Q: What is the starting design, and how does it sit on its target?

A: The target is a plant methyltransferase from Pentapetalae, possibly just one domain.

Target: MRNVMDMRAGFGGFAAALISQKFDCWVMNVVPVSSTNALPVIYDCGLMGVMHDWCEAFDTYPRIYDFLHAANLLSAERKRCNVSSIMLEMDRILRPGGRVYIRDSIAIMDEIQDIAKAMG

Starting binder: GYLIGPKDKNGKFLPPALRIDDEDEDNIKLNVDLYTLDDLIILIAAMKDDPNFSEKQLQKVVDIIKKKQ

The binder's first strand runs alongside the target's strand at V100. Its first helix lies across the target's F14, A17, L18 and F23, with aspartates reaching the target's R2, R99 and R103. All structures and outcomes here are computed rather than measured.

Q: Is the A45M candidate predicted to bind better or worse than the starting design?

A: Worse. The binder's A45 nestles against the target's F14, A17 and L18, and with methionine no reliable arrangement emerges. The longer side chain probably lacks room between the helices.

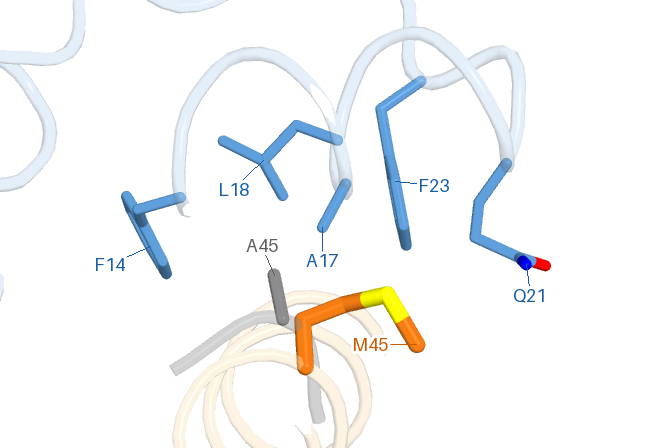
A45M beside target F14, A17 and L18, with the old side chain gray, the new one orange and target residues blue. Dashes in these pictures mark polar contacts in a single prediction; the text goes by what most predictions agree on, which may be fewer bonds.

Q: Is predicted binding impaired by K7R?

A: No, it's preserved. On the binder's first strand, arginine keeps the positive charge and lysine's salt bridge to the target's D91. The starting design remains the running best.

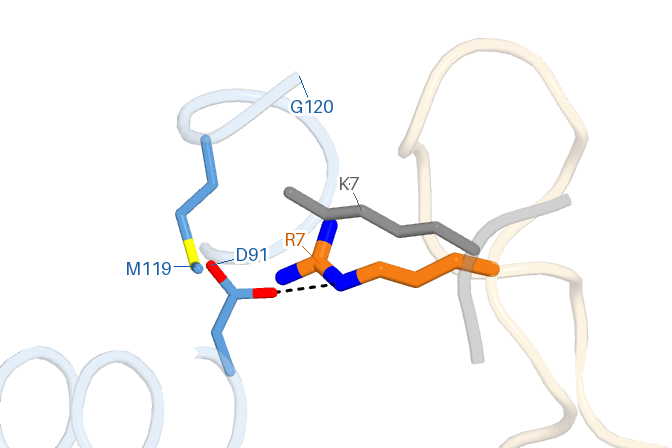
K7R with target D91, M119 and G120.

Q: After I44H, does modelled binding go down?

A: No, it stays level, so the substitution is dropped. Isoleucine on the binder's helix rests against the target's Q21, which histidine only grazes. The binder's D49 and D50 gain polar contacts while its I4 and I42 lose hydrophobic ones, perhaps an even trade.

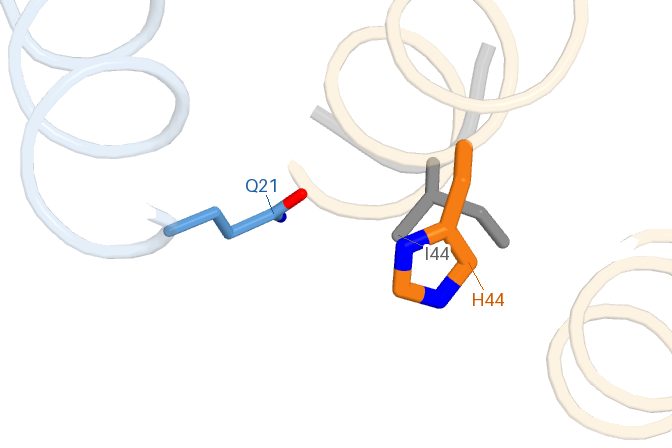
I44H with target Q21.

Q: Does L14I impair predicted binding?

A: No, binding is left intact, with no gain to keep. The binder's loop leucine only brushes the target's R99, and isoleucine makes no lasting contact, suggesting a peripheral position. The binder's I4 also loses touch with the target's I112.

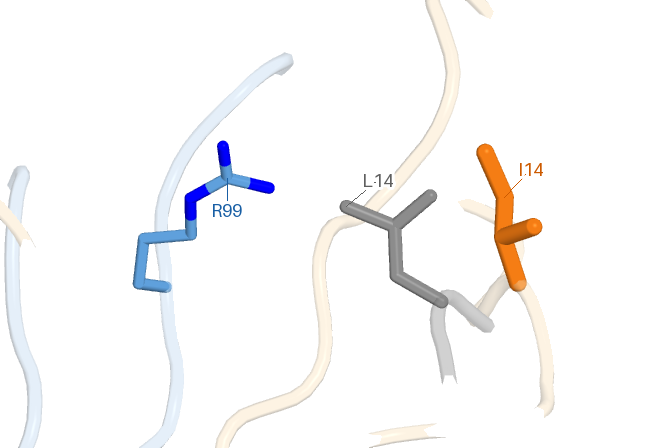
L14I with target R99.

Q: Is the target expected to be bound less tightly after D38A?

A: Yes, less tightly. The binder's helical D38 forms a salt bridge with the target's R2 and leans on its F23. Alanine cannot pair with arginine, which may be why this candidate's placement is uncertain.

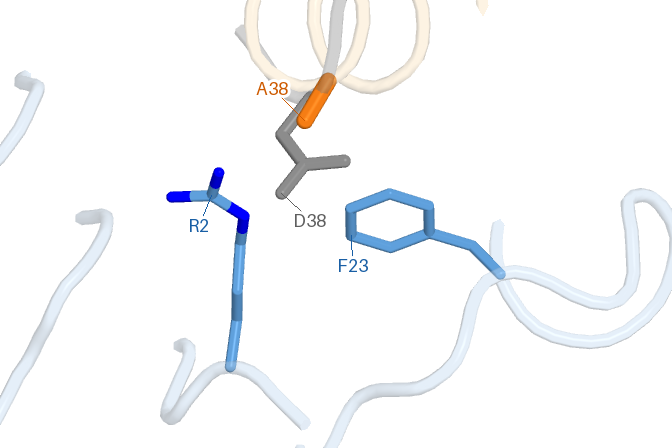
D38A with target R2 and F23.

Q: How does A45Y compare with the running best in predicted binding?

A: It is worse, and has no dependable fit. Like methionine, tyrosine is probably too bulky for the space alanine fills against the target's F14, A17 and L18.

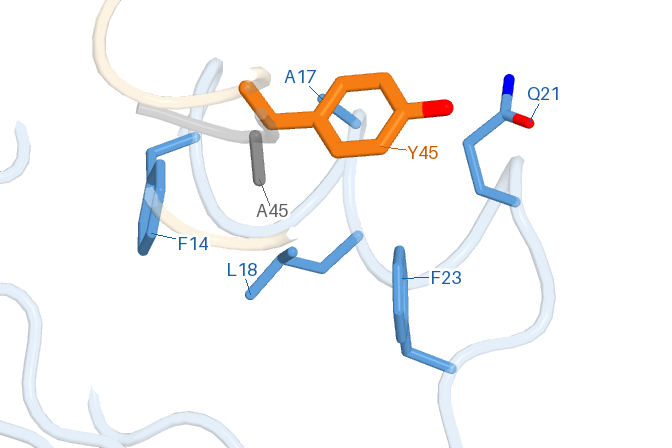
A45Y with target F14, A17, L18, Q21 and F23.

Q: Is computed binding impaired by I44N?

A: Not at all; it's enhanced, and this becomes the running best. Asparagine hardly reaches the target's Q21, where isoleucine rested. The binder's A46 gains contact with the target's H69, while its D49 nears the target's like-charged D6. Histidine also loosened the Q21 contact without benefit, so the contacts don't clearly explain the gain.

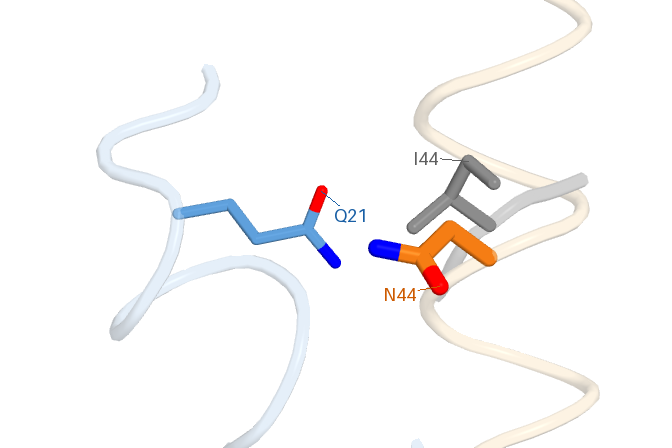
I44N with target Q21.

Q: With I44N carried forward, does D38T lower predicted binding?

A: Yes, sharply, and the binder's position becomes uncertain. Threonine is polar but cannot replace aspartate's salt bridge to the target's R2. Together with alanine, this suggests the negative charge matters.

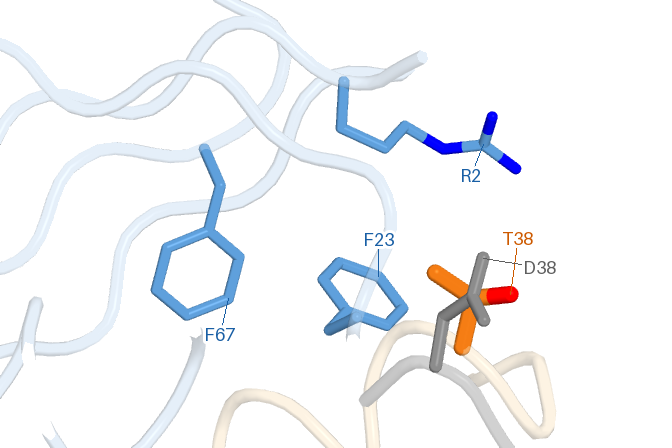
D38T with target R2, F23 and F67.

Q: Does D39M impair modelled binding?

A: Yes, severely. The binder's helical D39 lies against the target's R99 and forms a salt bridge with it. Methionine offers no charge to pair with, and no convincing complex emerges.

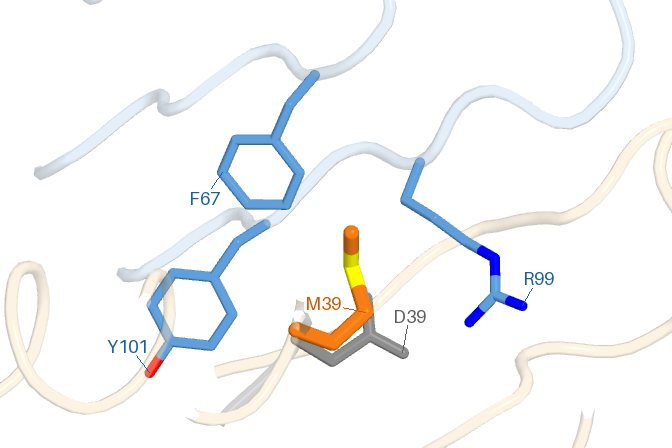
D39M with target F67, R99 and Y101.

Q: Is the target predicted to be held less tightly after D39A?

A: Yes, far less tightly, again without a trustworthy placement. Alanine is unlikely to crowd anything, so the lost pairing with the target's R99 is a likelier cause than bulk.

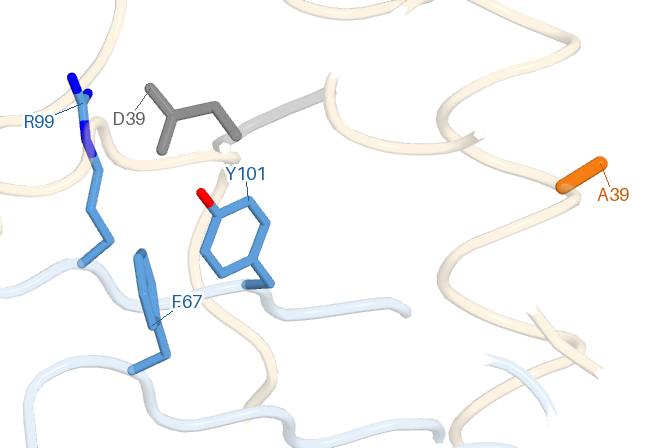
D39A, laid onto the earlier design's pose, with target F67, R99 and Y101.

Q: Would Y2Q be expected to bind better or worse than the running best?

A: Neither; about the same, and it isn't kept. Tyrosine on the binder's first strand rests on the target's M109, whereas glutamine skims its I102, R103 and D104. The binder's L3 also leaves the target's Y101. The aromatic ring seems dispensable here.

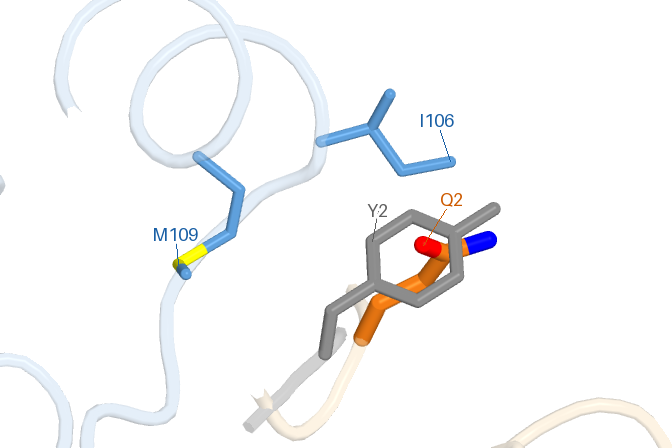
Y2Q with target I106 and M109.

Q: Is predicted binding impaired by D39Y?

A: Yes, greatly, leaving the fit unresolved. An aromatic ring can stack against arginine, but apparently that does not replace aspartate's salt bridge to the target's R99.

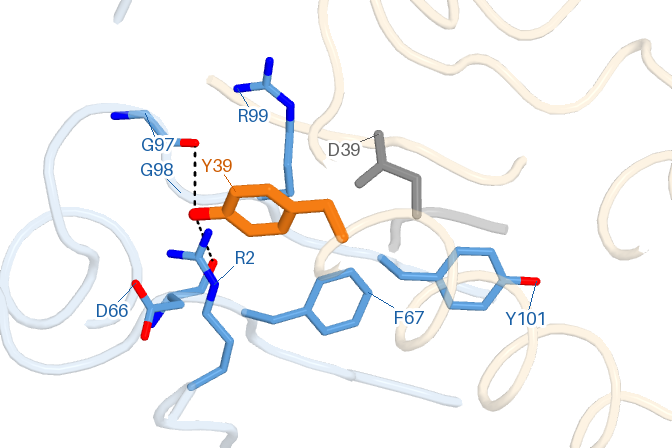
D39Y with target residues including F67, R99 and Y101.

Q: After D39W, does computed binding fall?

A: Yes, steeply, with no settled arrangement. Small, flexible and aromatic replacements all fare alike, and all lack the negative charge that complements the target's R99.

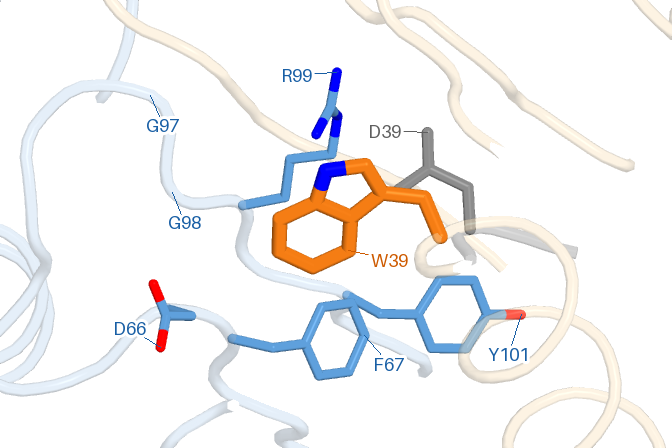
D39W with target residues including F67, R99 and Y101.

Q: Does K7E weaken predicted binding?

A: Yes, by a wide margin, and the binder has no clear seat. Its K7 pairs with the target's D91, despite sitting near the target's positive R63. Glutamate would repel D91, and since arginine is tolerated, the sign of the charge probably matters most.

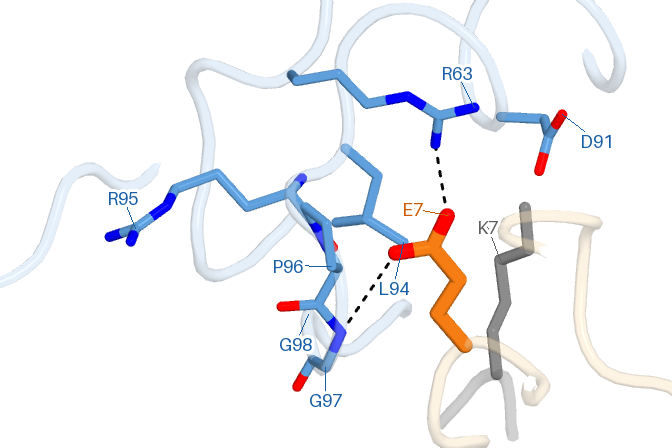
K7E with target residues including R63, D91 and L94.

Q: Is the modelled hold on the target looser after I42W?

A: Yes, much looser. The binder's helical I42 fits among the target's F14, L18, F23 and F67. Tryptophan is hydrophobic too, but probably overfills this pocket, and the candidate cannot be placed reliably.

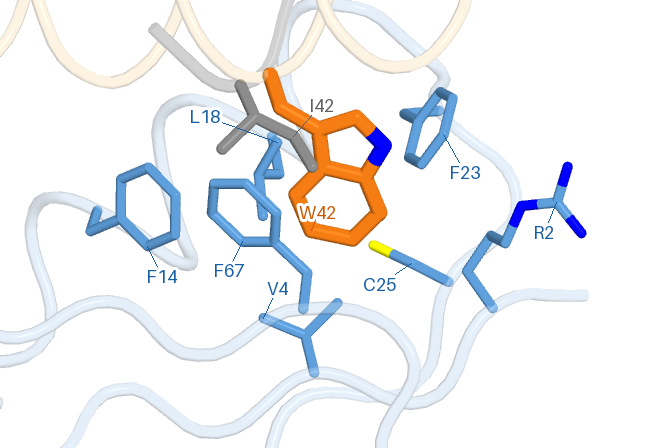
I42W with target residues including F14, L18, F23 and F67.

Q: Is G5I predicted to bind better or worse than the running best?

A: Far better, and it becomes the running best. Glycine in the binder's first strand scarcely meets the target's V100. Isoleucine makes a backbone hydrogen bond with V100 and sits against the target's Q113 and A116.

The binder's L3 leaves the target's Y101 and pairs backbones with its I102. The binder's Y2 moves from the target's M109 to R103, to which the binder's G1 now hydrogen-bonds. Isoleucine favors strands and adds hydrophobic surface, so it plausibly settles this strand into a shifted, better-paired alignment.

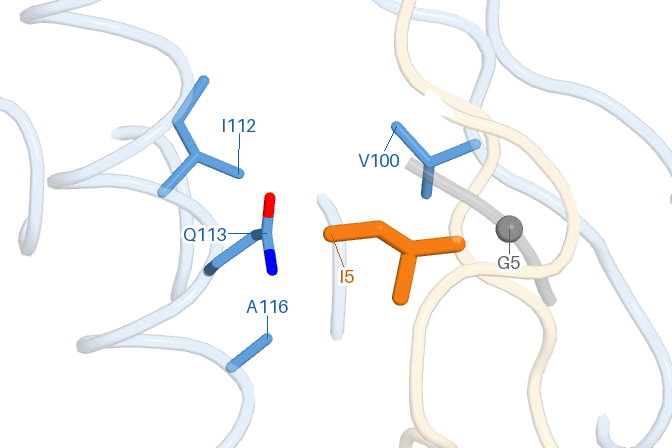
G5I with target V100, I112, Q113 and A116.

Q: With G5I added, is predicted binding impaired by A46S?

A: No, it's enhanced, and the substitution is kept. Serine retains alanine's helix contacts with the target's F14 and H69 and adds hydrogen bonds to its H69 and R103. A small hydroxyl seems well suited to this polar edge of the hydrophobic patch. The target's R103 also gains a salt bridge with the binder's D49 and contact with D50, while releasing the binder's G1 and D22.

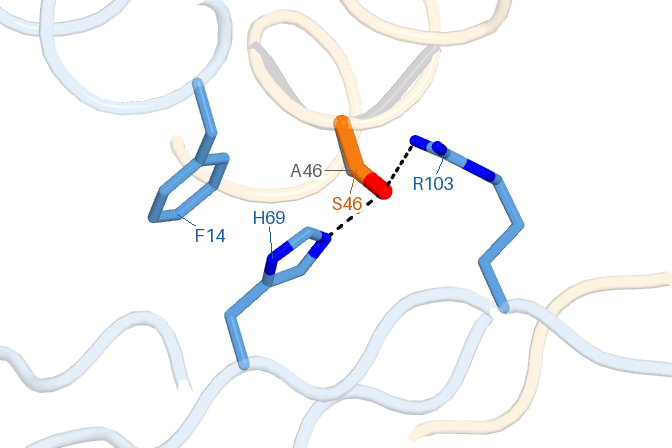
A46S with target F14, H69 and R103.

Q: Which design is best overall?

A: The one combining I44N, G5I and A46S. It is predicted to bind far better than the start, with a confidently modelled interface.

Final binder: GYLIIPKDKNGKFLPPALRIDDEDEDNIKLNVDLYTLDDLIILNASMKDDPNFSEKQLQKVVDIIKKKQ

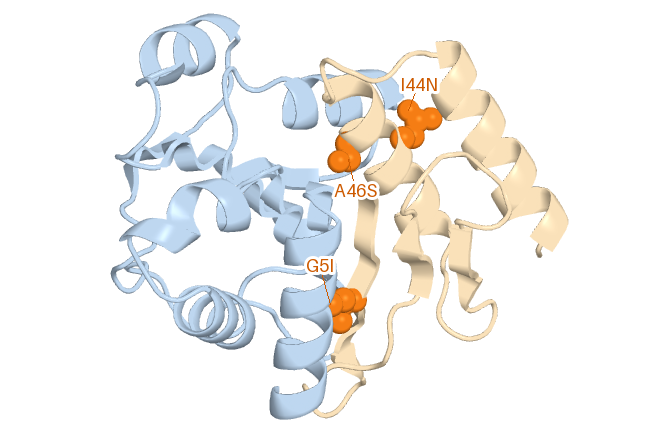
The final complex, with the target pale blue, the binder pale orange and side chains that differ from the start as orange spheres.

Q: What does this target want from a binder?

A: The predictions favor a strand paired with the target's backbone at V100 and I102, with isoleucine at binder position 5 reaching the target's A116. They also favor complementary charges: binder D38 for target R2, binder D39 for target R99, and lysine or arginine at binder position 7 for target D91.

On the binder's helix, they favor I42 in the hydrophobic pocket, a small A45 against the target's helix, and S46 hydrogen-bonding to the target's H69 and R103. Asparagine is preferred at 44 for unclear reasons, while binder positions 2 and 14 tolerate the substitutions tried. The changes they disfavor are neutralizing 38 or 39, reversing the charge at 7, and adding bulk at 42 or 45.